# Side-chain recognition between a minibinder and a bacterial NUDIX hydrolase

The target is a bacterial NUDIX hydrolase: MFTYKYPRPALTVDCAIFCKIKSIYHILLIQRANPPFQKLWAFPGGFVDIDEDIDAAAYRELKEETGFEGLALCQFKTYGKPDRDPRGRTVSVVYYAILESENLPIVKGEDDALKADWIPLNHLPELAFDHQKILSDLLDYLQF

The starting minibinder is: SDEEFIKAYGRAVQKFYAWWTEEASKARKAGDEEYMAELRRIFMEGEEFFGELEDLFEKWRESQ

The two are predicted to dock like this:
Amino acid sequence: MFTYKYPRPALTVDCAIFCKIKSIYHILLIQRANPPFQKLWAFPGGFVDIDEDIDAAAYRELKEETGFEGLALCQFKTYGKPDRDPRGRTVSVVYYAILESENLPIVKGEDDALKADWIPLNHLPELAFDHQKILSDLLDYLQF
Amino acid sequence: SDEEFIKAYGRAVQKFYAWWTEEASKARKAGDEEYMAELRRIFMEGEEFFGELEDLFEKWRESQ
Repeated sequence: MFTYKYPRPALTVDCAIFCKIKSIYHILLIQRANPPFQKLWAFPGGFVDIDEDIDAAAYRELKEETGFEGLALCQFKTYGKPDRDPRGRTVSVVYYAILESENLPIVKGEDDALKADWIPLNHLPELAFDHQKILSDLLDYLQF
Repeated sequence: SDEEFIKAYGRAVQKFYAWWTEEASKARKAGDEEYMAELRRIFMEGEEFFGELEDLFEKWRESQ
């Protein structure tokens, strides 16, 4: 007789929200409050709860970390390099949305975020994890 | 300048992360669980060090 372990990666979601104001694209980012990557910027996102649909998690995390809601998210791509997260084995499903507005929507950092802000794409800060790679892939896909 | 320090901080953390991911990949491919555990500890301690440097810089800046 033998016992099996069936290790599983944790599932997370990340949201890349763009807003175009006067021909300049901005992206919604949060500044991380805690390790890992404390004080670096990241997409709003987090872990999917065990009883939660993946799409629902994306909307929930976006609202919890930034207060932002009322948009339709599109699923982009899944990122799962084994060592992308120093906390443990994680897979992230990345979502995006593209908005156009005369004024940047109001956002507020909450929970694990020190700040939430719209950052112009030509003045990006250093991003946490593999988020710079993810953003680069997404910008190529969207032809920005 | 303050802006130069903040940019250098972020780049340093990302360089450390890049090194860490390469080593973690090697440890995982070799099945070296002991080295993997050590690498995770090293990441947490290294990030603590970077956070302390950033805090010291902010203290200095506020005293100007």

Each effect reported here rests on a computed score for a predicted structure, so neither structures nor outcomes are measured.

## Contacts with the target's D83 and K39

The first variant, S25E in binder helix 1, scores about level with the starting design. S25 hydrogen-bonds through its backbone to the target's D83, whereas E25 only grazes that residue. The bond appears to matter little, and the starting design remains the current lead.

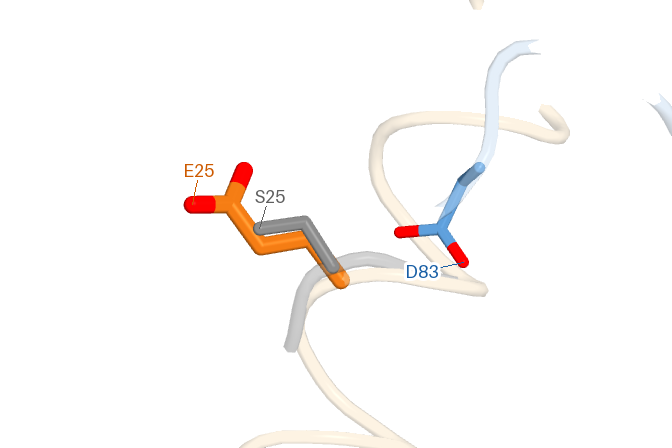
S25E beside target D83, with the old side chain in gray, the new one in orange and the target in blue. The close-ups each come from a single predicted structure, whose polar contacts are dashed; the text follows the consensus of the predictions, so the two can differ.

D55E, in helix 2, leaves the modelled interface essentially unchanged. The aspartate forms a salt bridge with the target's K39, while the longer glutamate finds no lasting partner. This charge pair seems dispensable, and the replacement is not kept.

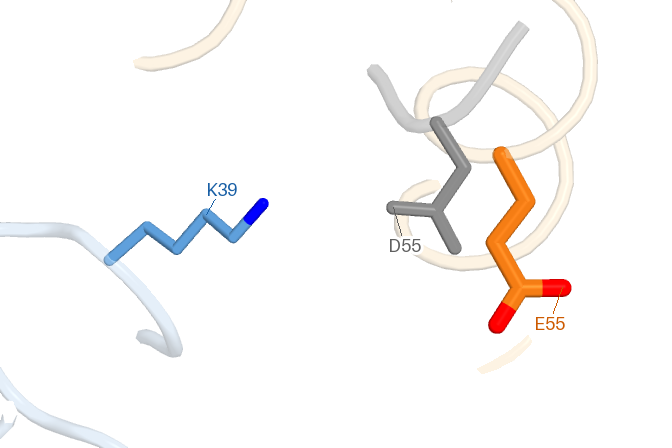
D55E near target K39.

With E54Y, one position earlier, the modelled interface improves. E54 both rests against the target's K39 and forms a salt bridge with it, and Y54 keeps only the packing. An aromatic ring may cover the lysine's hydrocarbon stem better. Elsewhere, binder Q14 takes over from R11 against the target's E126. This variant becomes the current lead.

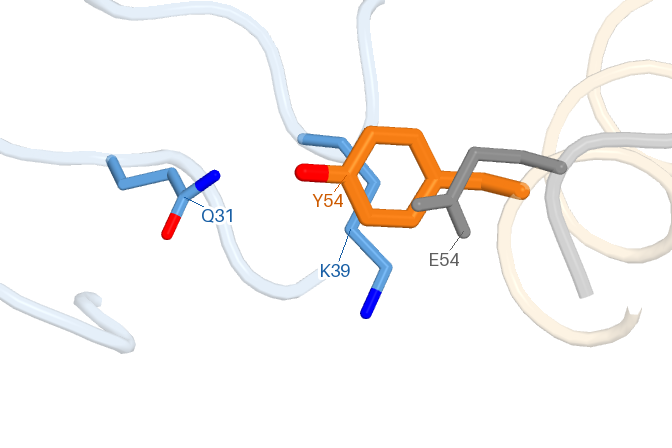
E54Y with target Q31 and K39.

## The target loop from P82 to P86

Y17K+R40V is predicted to bind far worse than the current lead. In helix 1, Y17 lies against the target's F37, R84, P86 and F129 and hydrogen-bonds to the R84 backbone, while R40 in helix 2 has no stable contact. The variant cannot be placed reliably on the target, so its contacts are unknown. Loss of the tyrosine is the likelier cause, though the two replacements are not separated.

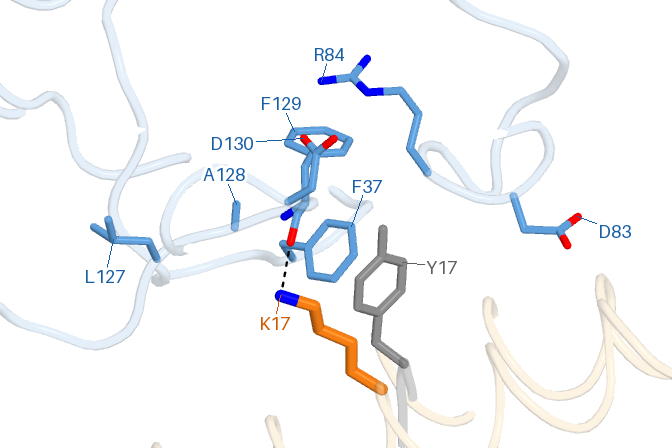
Y17K amid target residues including F37, R84 and F129.

Y17H scores below the current lead. Histidine still touches the target's F37 and hydrogen-bonds to its backbone, but gives up R84, P86 and F129. The smaller, more polar ring seems unable to span the target loops that tyrosine joins.

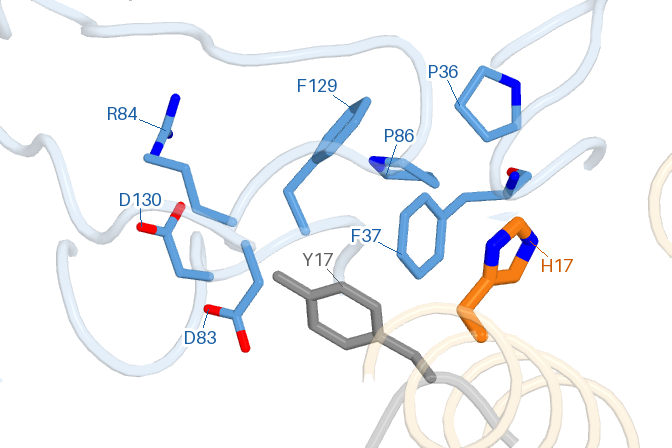
Y17H with target residues including F37, R84, P86 and F129.

The pair R28E+G51S underperforms in silico. In helix 1, R28 leans on the target's P82 and forms a salt bridge with D83, and E28 holds neither. In helix 2, S51 adds a hydrogen bond to the target's Q38, which glycine hardly reaches, and binder T21 now meets target P86. Reversing the charge near an aspartate plausibly outweighs these gains, although the serine could share the blame.

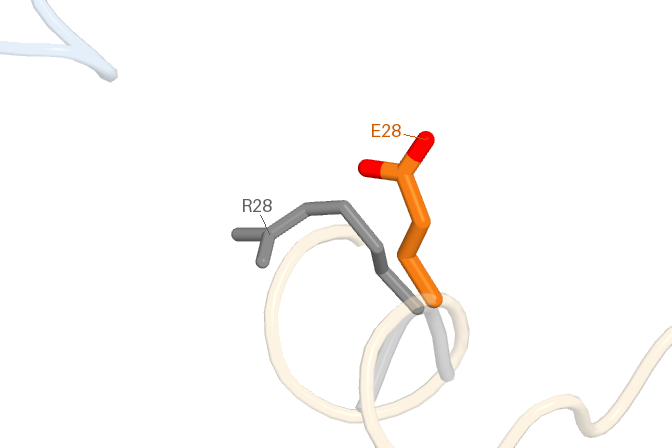
R28E, with the old binder superimposed on the new pose and no target residue near enough to draw.

## Binder position 47 and the target's P36

Under Q14N+E47L the modelled interface deteriorates. Q14, in helix 1, packs against the target's E126 and hydrogen-bonds to the backbone of L127 and F129. The shorter asparagine bonds to E126 and L127 but misses F129. In helix 2, L47 retains the glutamate's contact with target P36 but loses its hydrogen bond to the F37 backbone. Binder W20 also gains contact with target D83, while Y17 parts from target P86. Either replacement could be responsible.

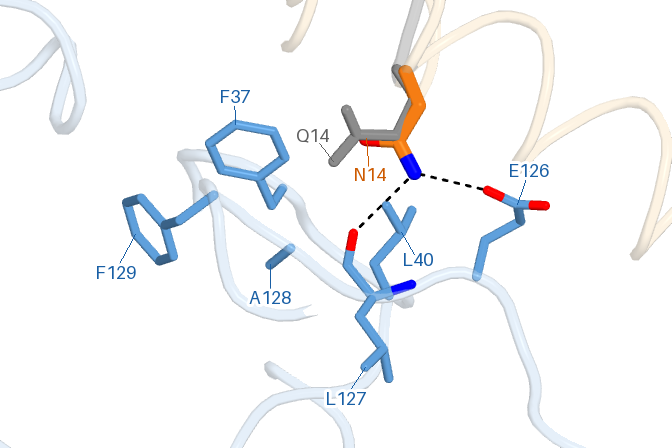
Q14N with target residues including E126, L127 and F129.

F16L+E47I is superior by the score and becomes the current lead. Position 16, in helix 1, has no persistent target contact with either side chain. I47 stays against the target's P36, and a hydrogen bond from its backbone to Q38 replaces the glutamate's bond to F37. Binder W20 and R40 gain hydrogen bonds to the target backbone at D83 and P86, respectively, and E58 pairs with target K39, while Q14 leaves target E126. A nonpolar residue may suit the proline surface, but an indirect effect of L16 cannot be excluded.

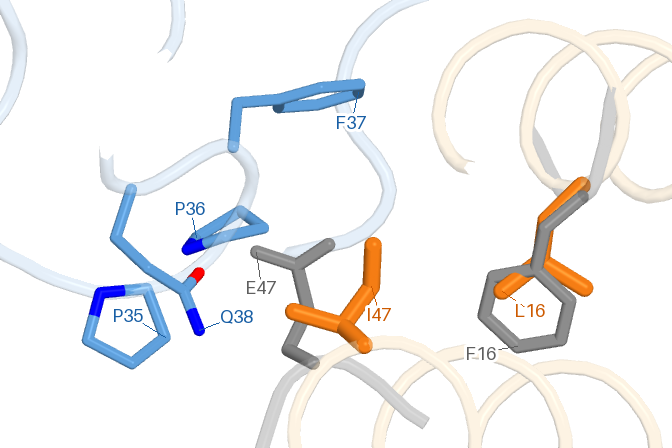
F16L+E47I, shown with target P35, P36, F37 and Q38.

At the same site, I47M is predicted to bind better than the current lead. Methionine gives up the backbone bond to the target's Q38 but lies across both P36 and F37. Its longer, unbranched chain probably follows this nonpolar surface more closely. Binder Q14 regains target E126, E48 meets target P35 and D55 hydrogen-bonds to target Q38, while Y9 loses contact with target K39. M47 is carried forward with L16 and Y54.

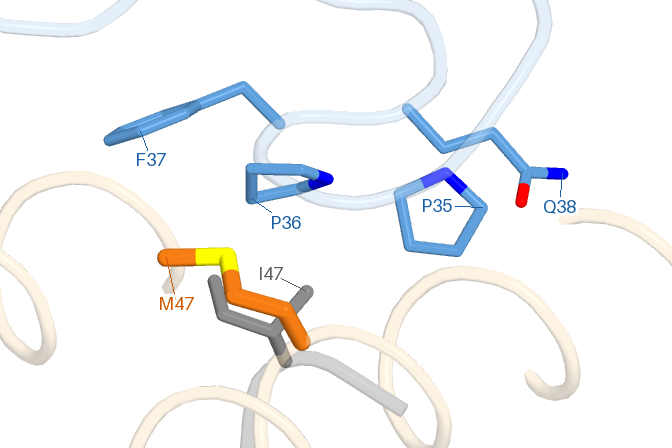
I47M beside target P35, P36, F37 and Q38.

## The surface around the target's F37 and F129

Y17F is inferior by the score. Phenylalanine keeps the target's F37, P86 and F129, but both the packing against R84 and the hydrogen bond to its backbone disappear. Binder W20, F43 and M47 also lose contacts. Since only a hydroxyl is removed, that group probably helps hold the binder against the R84 loop.

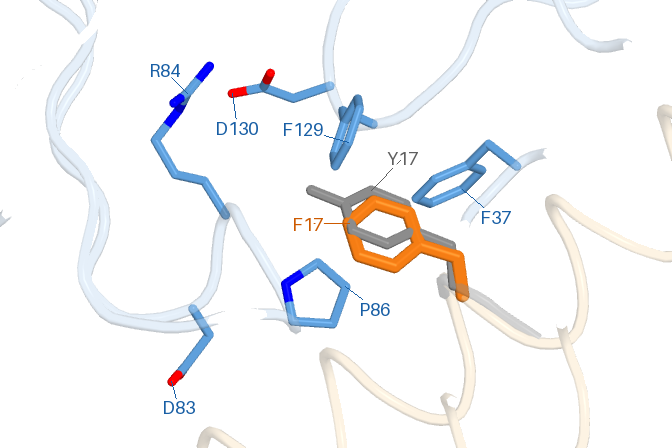
Y17F among target residues including F37, R84, P86 and F129.

Y17L scores far below the current lead. Leucine touches the same target residues as phenylalanine and likewise lacks R84. Binder Q14 and W20 lose their hydrogen bonds to the target backbone at F129 and D83. The larger penalty suggests that a broad, flat ring supplies something that hydrophobicity alone does not.

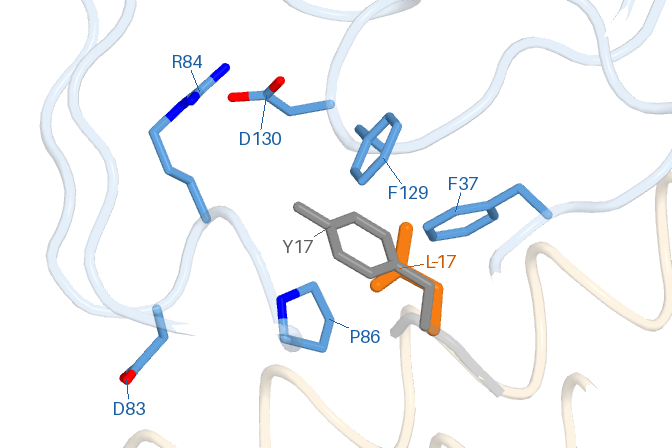
Y17L with nearby target residues including F37, P86 and F129.

With V13K, a turn away in helix 1, the modelled interface deteriorates sharply. Lysine preserves the valine's contacts with the target's F37 and L40 and even adds a hydrogen bond to the Q38 backbone. Binder Y9 recovers target K39, while Q14 and D55 lose their contacts with target E126 and Q38. These exchanges hardly explain so large a drop, which may instead reflect the cost of placing a charge against nonpolar side chains.

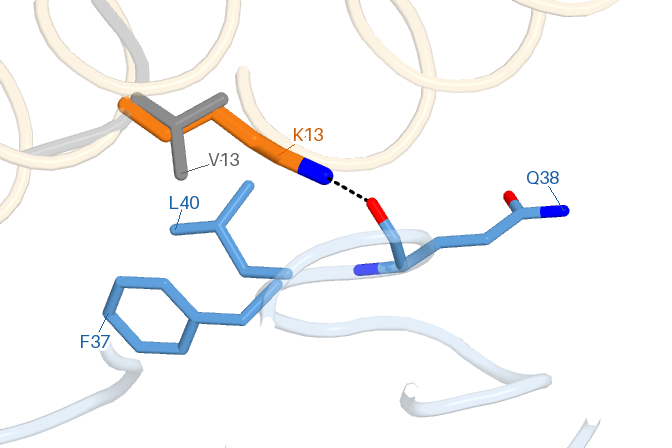
V13K next to target F37, Q38 and L40.

Y17R underperforms in silico by a wide margin. Arginine reaches the target's F37 and F129 but abandons R84 and P86. It hydrogen-bonds to the F129 backbone, while binder Q14 loses its own bond there and exchanges packing for a hydrogen bond at target E126. A long, charged chain apparently cannot stand in for the ring and its hydroxyl.

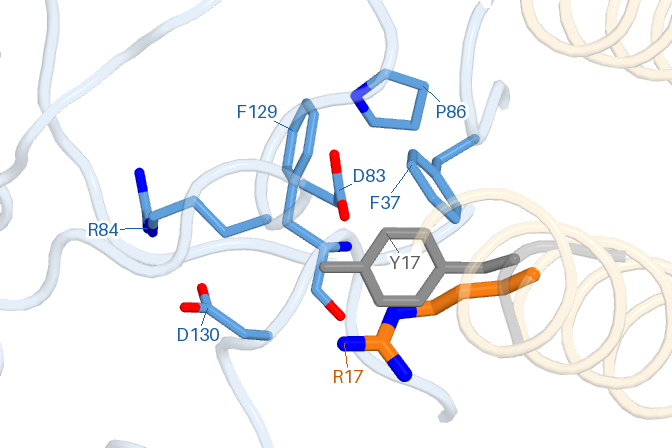
Y17R with target residues including F37, R84 and F129.

## The target's exposed prolines

F43V+M44E, in helix 2, is predicted to bind about as well as the current lead and is not kept. F43 covers the target's P36, F37 and P86, whereas valine reaches only P86, and E44 drops the methionine's contact with P36. Binder W20 and R40 lose their hydrogen bonds to the target backbone, though W20 gains contact with target D85. The contacts do not explain why so much loss is tolerated.

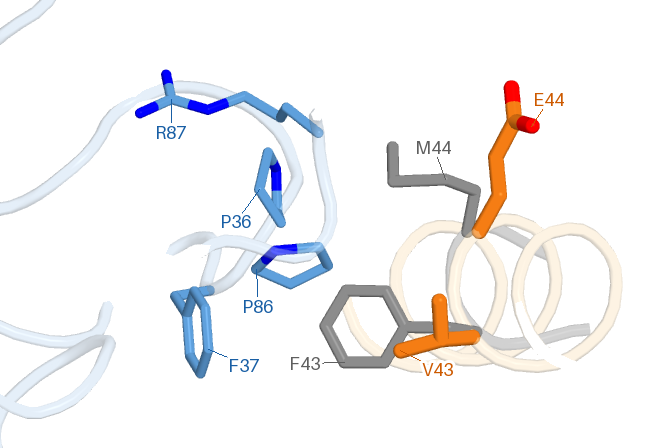
F43V+M44E with target P36, F37, P86 and R87.

R28W is predicted to bind worse. Tryptophan still rests on the target's P82 but cannot form the salt bridge with D83. Binder W20 loses its bond to the D83 backbone, while W20 and R40 find new contacts around target D85 and G88. Together with the variant containing R28E, this suggests that positive charge is what position 28 contributes.

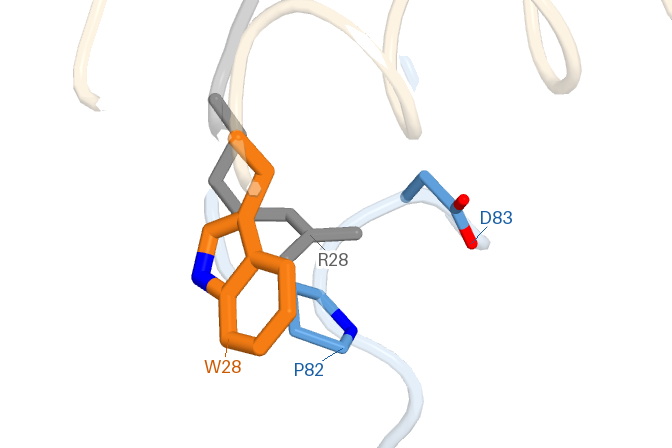
R28W beside target P82 and D83.

E48D, in helix 2, scores on a par with the current lead, which stays in place. E48 packs against the target's P35, and the shorter aspartate only brushes it. That contact appears to add little.

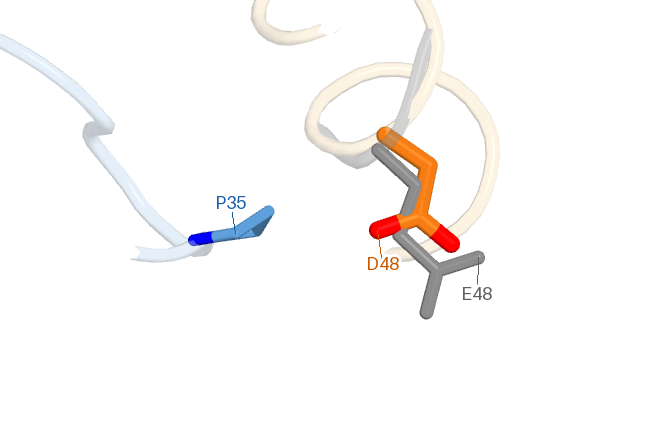
E48D near target P35.

## The interface as a whole

The best design carries F16L+E47M+E54Y and scores far above the starting design, with a confidently predicted interface. Its sequence is: SDEEFIKAYGRAVQKLYAWWTEEASKARKAGDEEYMAELRRIFMEGMEFFGELYDLFEKWRESQ

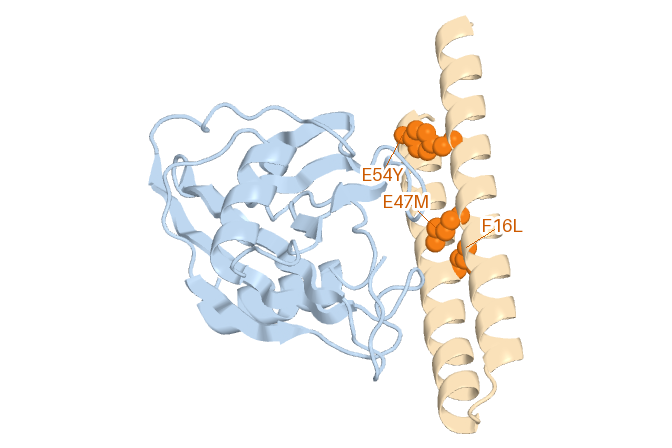
The final complex, with the target in pale blue, the binder in pale orange and side chains that differ from the start as orange spheres.

The site consists mostly of target loops, and the predictions favor a binder that covers their nonpolar side chains while hydrogen-bonding to their backbone. Binder position 17 is the clearest case. Tyrosine spans the target's F37, P86 and F129 and bonds to the R84 backbone, and every alternative tried scores lower. Nearby, the predictions favor a small nonpolar valine at binder position 13 and arginine at 28, opposite target D83. Glutamine at 14 reaches the target backbone at both L127 and F129, although its contribution is never isolated.

On helix 2, the predictions favor flexible, nonpolar methionine at 47, over the target's P36 and F37, and tyrosine at 54, against target K39. Binder positions 25, 43, 44, 48 and 55 tolerate the replacements tried. The changes they disfavor are a lysine at 13, loss of the ring or hydroxyl at 17, and removal of the positive charge at 28. An added hydrogen bond alone does not ensure better predicted binding if the side chain fits its surroundings poorly.